# Designing an antibody against an AsnC/Lrp ligand-binding domain

The target is a bacterial transcription regulator, an AsnC/Lrp ligand-binding domain-containing protein.

Target sequence: MMSAYVLVQLGDVSGWSDVDELHHALHAVSGVKTVHLLAGPTDIMLYVEAADQMGLVNVVAAVRGLKGVRSTDTRIVMPM

Starting antibody Fv, with heavy (HC) and light (LC) chains each numbered sequentially: VH: EVQLVESGGGLVKPGGSLKLSCAASGFTFSNYFMSWVRQTPEKRLEWVAMIWPNGSRTYYPDSVKGRFTISRDNAKNTLYLQMSSLRSEDTAMYYCARSTHQYSLDYWGQGTLVTVSA VL: DIQMTQSPASQSASLGESVTITCLASQTVSTYLAWYQQKPGKSPQLLIYAASNLADGVPSRFSGSGSGTKFSFKISSLQAEDFVSYYCQQHSSFPETFGGGTKLEIK

Here is the predicted structure of the unmutated complex.
Amino acid sequence: MMSAYVLVQLGDVSGWSDVDELHHALHAVSGVKTVHLLAGPTDIMLYVEAADQMGLVNVVAAVRGLKGVRSTDTRIVMPM
Amino acid sequence: EVQLVESGGGLVKPGGSLKLSCAASGFTFSNYFMSWVRQTPEKRLEWVAMIWPNGSRTYYPDSVKGRFTISRDNAKNTLYLQMSSLRSEDTAMYYCARSTHQYSLDYWGQGTLVTVSA
Amino acid sequence: DIQMTQSPASQSASLGESVTITCLASQTVSTYLAWYQQKPGKSPQLLIYAASNLADGVPSRFSGSGSGTKFSFKISSLQAEDFVSYYCQQHSSFPETFGGGTKLEIK
């Protein structure tokens, strides 16, 4: 099993309803475990889990496909 | 306790500039969205600016866009509104307000009066 | 921009009565609707958030309802201090917009 933090930058936001709709849609992506709106410089931080590397790619691809996501940056969790 | 104290209001001629300040205390300022709202002599309320907690995004209605700039200094717990190209219709009481996604404008300052008159 | 049409602009009532104030939005605002009270010479204070939730310390005689485009604000058992001004505000879309206000006057 792999886990990662996915840093998300919002696209154009035209109201609070846009942020809430994206928050709900992010929670609905399989493998997304937490969704947090941040003060910045990153707008949203996700914690994600996947079975393997391909699973992680698929989670990130689904996130990137959502309306309101400008960009993502994946930070894979290293074992301690 | 949450406190917001505006300052910098005054009398200014049309076309002039003025910078408002809002000193915040009693909460972690850098975690909150902040807004400016004005109230006209006719008692109408108009939202005029909002800024993201880290200052990365700002929003304005068309009535002030390009003339007003909201900014913040999180190290000083201070919100600002730089106003330029002022018009008589900008005459109002200007309120600093704390914004949250859920509650909208949950705490307001006492206001600072801006009068734009020839 | 979403226009908020608040009615009535002014309302007379007696102590102990109930009043209802209405806000209509030109487009859906879901439940992103707040109500504020403003006493003369003071700044507005939040009473209701998310259309129906009382802010902390707000008496239970105040209530809000609605979603989408039509919202109601009710004061039950009017007290003397309630004869002041009230505003609705949408924050679903930028620019955030206020209703025109309602001044509540004692009969």

All structures and binding outcomes here are predictions from modeling, not measurements.

## The CDR3 loops and their neighbors

What does HC H101R + LC Y32W do to the starting design? Predicted binding is essentially unchanged, and neither mutation is kept. HC H101 rests against target W16 and hydrogen-bonds to target D20, whereas arginine finds no lasting partner despite its complementary charge. LC W32 still lies against W16 and D20, but loses the tyrosine's hydrogen bond to D20 and its contact with target S17.

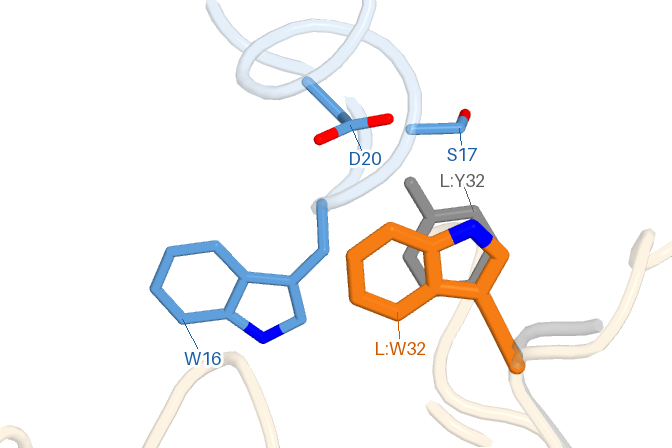
LC Y32W near target W16, S17 and D20, with the old side chain gray, the new one orange and target residues blue. The close-ups each come from a single predicted structure, whose polar contacts are dashed; the discussion ignores those that don't recur across predictions.

How does LC S93Y + LC F94L fare? The calculation strongly disfavors it. Originally, LC S93 grazes target S14 and G15, while LC F94 covers S14 through W16 and shares a backbone hydrogen bond with S14. The mutant cannot be placed reliably on the target, so its contacts offer no explanation.

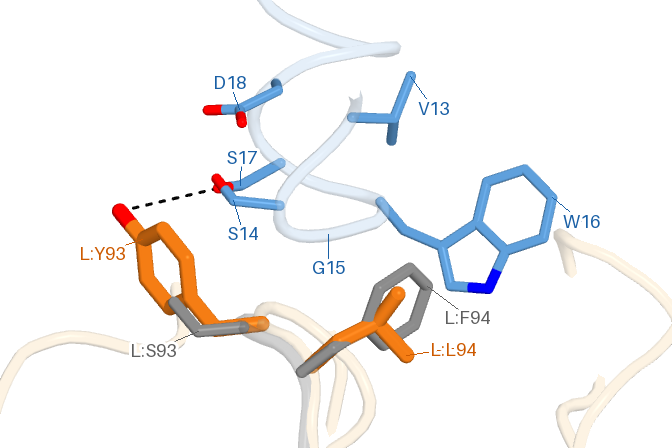
LC S93Y + LC F94L near target residues V13 through D18.

What about HC N31L + HC H101S? This pair is predicted to improve binding and becomes the working design. The leucine just reaches target A39, while the serine gives up the histidine's contacts with W16 and D20. LC S92 also loses a hydrogen bond to S17. These contacts do not explain the gain, and neither mutation can be credited alone.

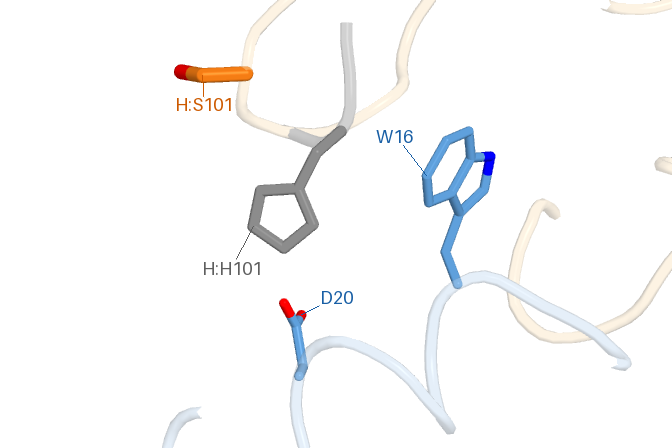
HC H101S near target W16 and D20.

## The heavy-chain loops

How does the working design respond to HC F33N + HC R57S + HC Y59F? The combination is expected to hurt and is dropped. HC R57 forms a salt bridge with target D43 and hydrogen-bonds to the backbone of target L10 and G11, all of which the short serine loses. HC N33 keeps W16 but loses target L37, and HC F59 only brushes target V13. Losing the arginine's network is a plausible cause, though it is not isolated.

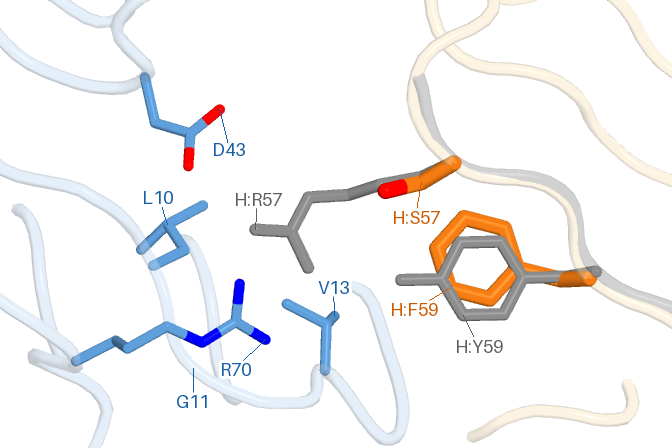
HC R57S + HC Y59F near target L10, G11, V13, D43 and R70.

Does HC S99T, an added methyl group, matter? The calculation favors it, and it joins the working design. The serine has no stable contact, but threonine reaches W16, probably giving the indole ring more nonpolar surface to rest on. The hydrogen bond from LC S92 to S17 also returns.

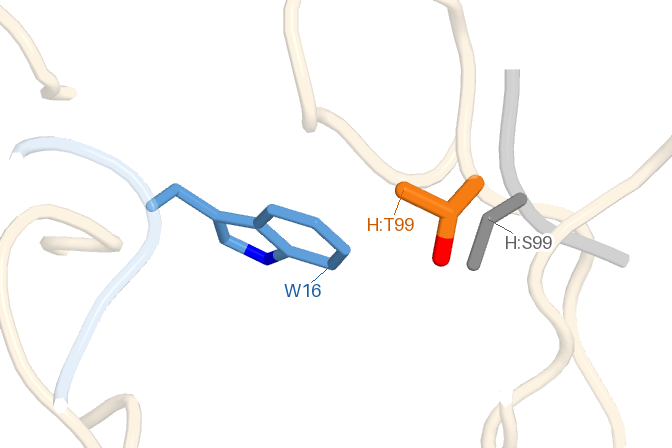
HC S99T near target W16.

What happens with HC S104G? It is predicted to impair binding and is not kept. Neither residue holds a contact with the target, so the effect is probably indirect, perhaps through a more flexible loop. HC W52 and HC Y103 leave W16, and HC F33 leaves L37, although HC S101 and LC Y32 gain contact with W16.

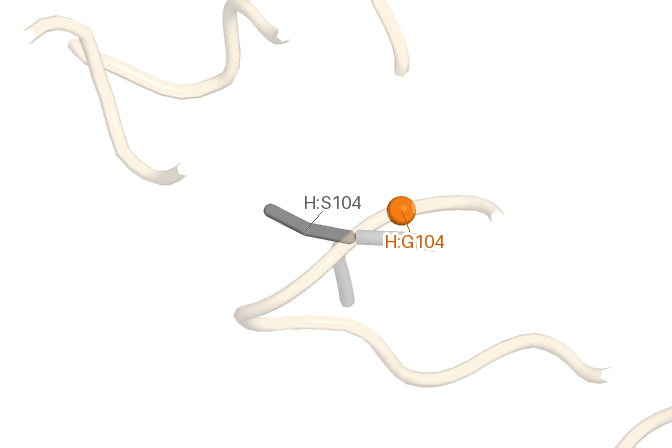
HC S104G, with no target residue close enough to show.

Where does HC Y32S + HC S56G + HC Q102K lead? The calculation is indifferent, so the working design stands. None of these positions engages the target before or after. Elsewhere, HC N54 gains a hydrogen bond to the A39 backbone while LC H91 slips off W16.

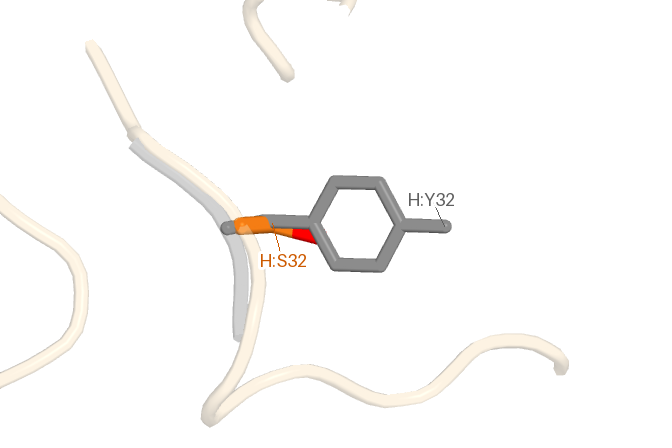
HC Y32S, with no target residue in range.

And HC Y32S + HC W52F + HC Y103E? This design is expected to hurt considerably and is discarded. HC S32 stays clear of the target, and the smaller ring of HC F52 loses the tryptophan's contact with W16. HC Y103 lies against W16 and D20; glutamate keeps the former but brings a negative charge close to the latter. Repulsion and lost packing may both contribute.

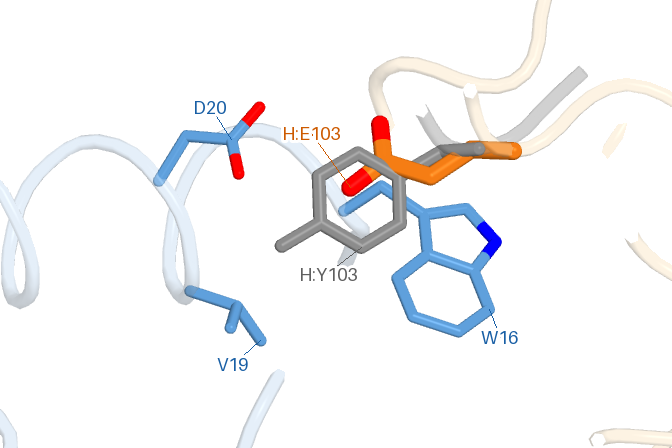
HC Y103E near target W16, V19 and D20.

What does HC Y32S do alone? Predicted binding holds level, and the working design stays as it is. The position remains out of contact, and again HC N54 gains its bond to A39 as LC H91 leaves W16. This suggests that the preceding design suffers mainly from its other mutations.

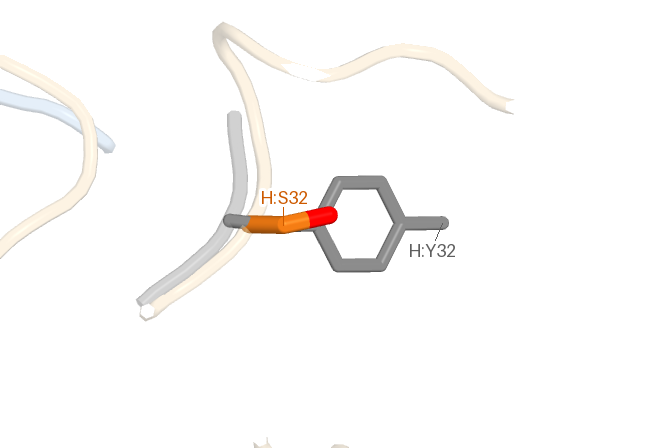
HC Y32S on its own, with no target residue near enough to draw.

What if HC L31N + HC T99S restores two starting residues? The calculation disfavors the reversal, so leucine and threonine remain. Either residue at HC 31 merely skims A39, but HC S99 only grazes W16 where threonine sits against it. HC W52 and HC Y103 also lose W16. This fits the earlier evidence for threonine's methyl group.

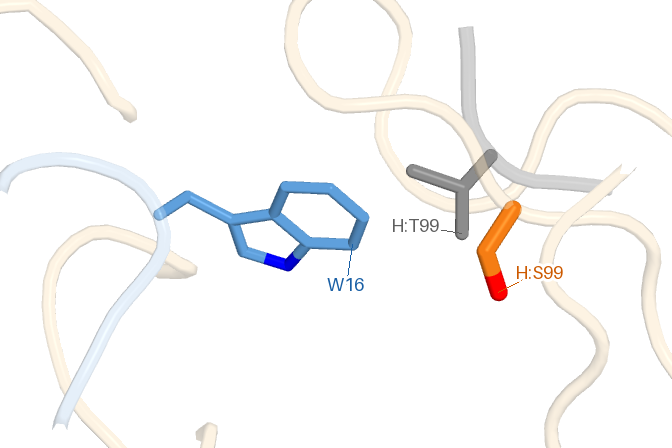
HC T99S near target W16.

How do HC Y32S + HC Q102K + HC S104G behave together? They are predicted to improve binding, and all enter the working design. None contacts the target directly. Instead, HC S101 now meets W16 and hydrogen-bonds to D20, and HC N54 bonds to the A39 backbone, while HC F33, HC W52 and HC P53 lose contact with L37, W16 and A39, respectively. Since HC S104G alone is disfavored and HC Y32S alone is neutral, the gain seems to depend on the combination, perhaps through reshaped loops.

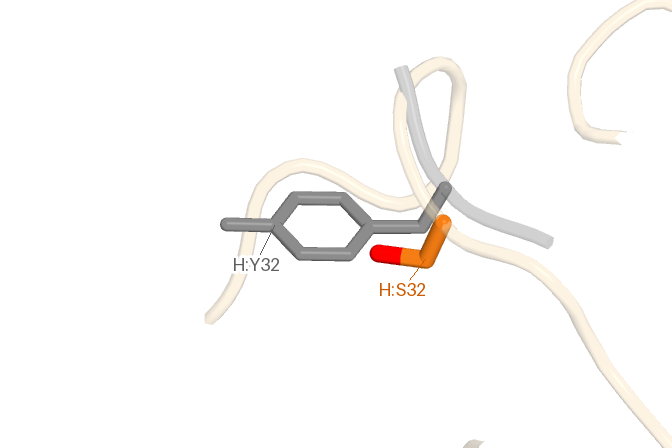
HC Y32S from this combination, with no target residue close enough to show.

## Both chains around target W16

What comes of HC R57Q + HC S101Y + LC F94Y? It is predicted to impair binding severely and is not adopted. Neutral glutamine loses the salt bridge to D43 and the backbone bonds to L10 and G11. HC Y101 touches W16 and D20 but lacks the serine's hydrogen bond, while LC Y94 preserves the phenylalanine's contacts. Suspicion again falls on losing the arginine, without proof.

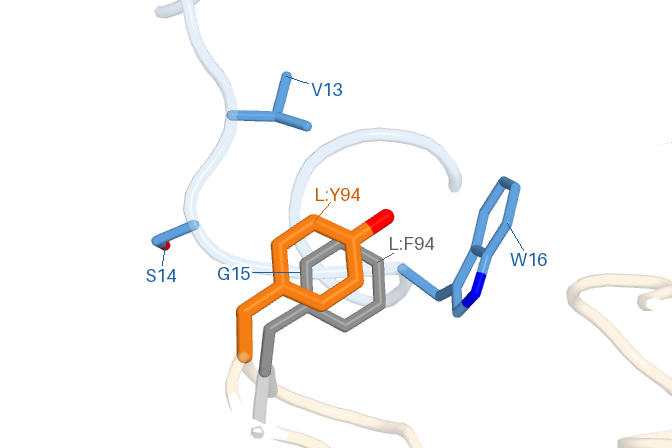
LC F94Y near target V13, S14, G15 and W16.

How does LC H91Y + LC S93M + LC F94L compare? It is expected to hurt, so the light chain stays unchanged. LC Y91 still meets W16, LC M93 makes fuller contact with S14, and LC L94 keeps the contacts with S14 and G15, including the backbone bond. Nothing in these contacts accounts for the decline.

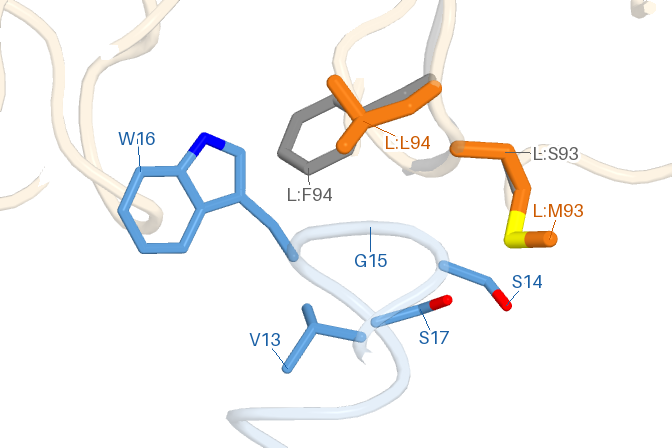
LC S93M + LC F94L near target residues V13 through S17.

What is the effect of LC E96W? The calculation disfavors it by a wide margin, and the glutamate stays. LC E96 hydrogen-bonds to W16, presumably accepting from the indole NH, whereas tryptophan offers only packing. HC M50 and LC H91 also lose W16, and HC S101 loses its bond to D20, suggesting that the bulky ring disturbs the whole pocket.

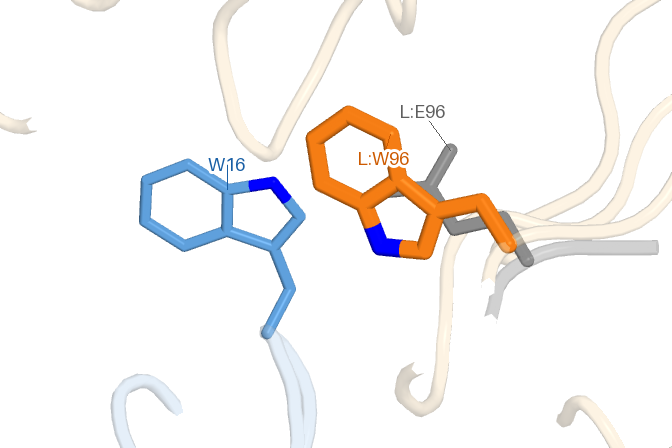
LC E96W near target W16.

What about HC L31I + HC T100V? The pair is predicted to impair binding and is set aside. Isoleucine skims A39 just as leucine does. Valine, lacking threonine's hydroxyl, loses a faint contact with W16, and LC Y32 comes off W16 too. Other contacts are gained, so the cause is unclear.

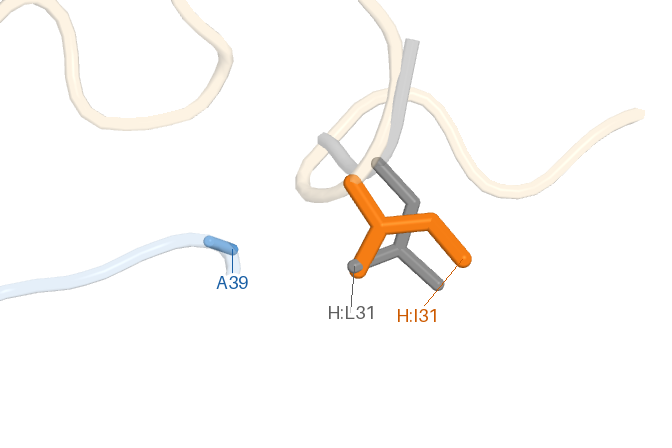
HC L31I near target A39.

What follows from HC S101Y + LC Y32L? Predicted binding is about the same, and the working design is retained. Both positions lose their hydrogen bonds to D20. However, HC Y101 spreads over target W16, V19 and D20, and LC L32 still touches W16 and S17. The added packing may offset the lost polar contacts.

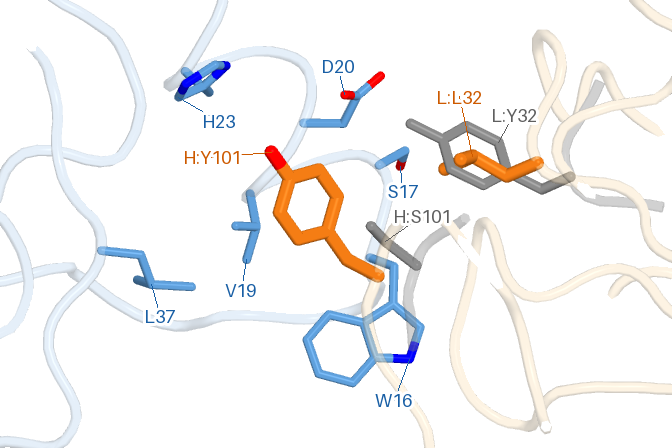
HC S101Y + LC Y32L near target W16, S17, V19, D20, H23 and L37.

And HC F33L on its own? It is expected to hurt substantially and is not kept. Leucine still touches W16, but LC H91 leaves that residue, and the hydrogen bonds from HC S101 to D20 and HC N54 to A39 disappear. The flat aromatic ring probably seats W16 in a way that supports the surrounding contacts.

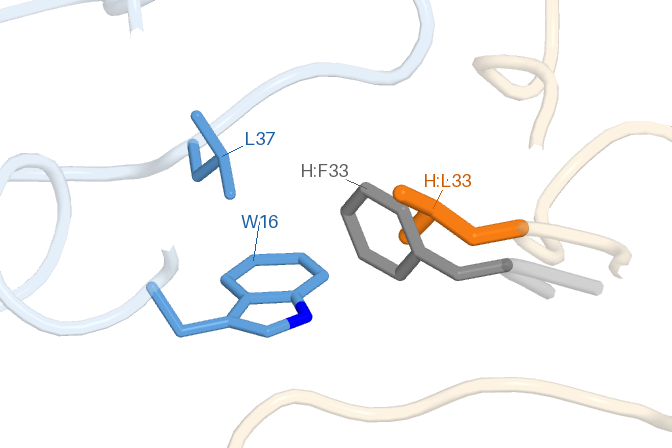
HC F33L near target W16 and L37.

## The whole interface

The best design carries HC N31L + Y32S + S99T + H101S + Q102K + S104G with the original light chain. It is predicted to bind far better than the start, with moderate confidence in the modeled interface.

Its sequence: VH: EVQLVESGGGLVKPGGSLKLSCAASGFTFSLSFMSWVRQTPEKRLEWVAMIWPNGSRTYYPDSVKGRFTISRDNAKNTLYLQMSSLRSEDTAMYYCARTTSKYGLDYWGQGTLVTVSA VL: DIQMTQSPASQSASLGESVTITCLASQTVSTYLAWYQQKPGKSPQLLIYAASNLADGVPSRFSGSGSGTKFSFKISSLQAEDFVSYYCQQHSSFPETFGGGTKLEIK

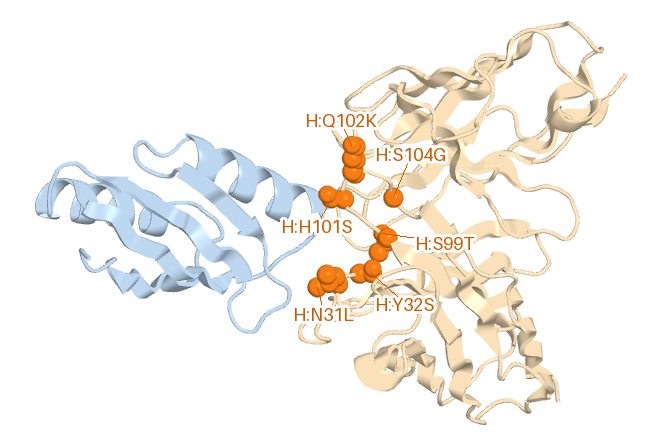
The whole final complex, with the target pale blue, the binder pale orange and side chains that differ from the start as orange spheres.

The predictions favor a pocket built around target W16, lined by HC F33, HC M50, HC S101, LC Y32 and LC H91. They favor an aromatic ring at HC 33, a hydrogen-bond acceptor at LC 96 and threonine over serine at HC 99. LC S92 and LC F94 hold the target's S14 to S17 stretch through backbone hydrogen bonds.

On the flanks, the calculation appears to prefer a long, positive side chain at HC 57 to reach D43 and the L10 and G11 backbone, despite nearby target R70. HC N54 bonds to the A39 backbone, and HC Y59 covers V13. Target D20 takes hydrogen bonds from the hydroxyls of HC S101 and LC Y32, though broader packing seems able to substitute.

The predictions argue against tryptophan at LC 96 and leucine at HC 33. More tentatively, since these changes come only in combinations, they discourage removing HC R57, placing negative charge beside D20, or changing LC 93 and LC 94 together.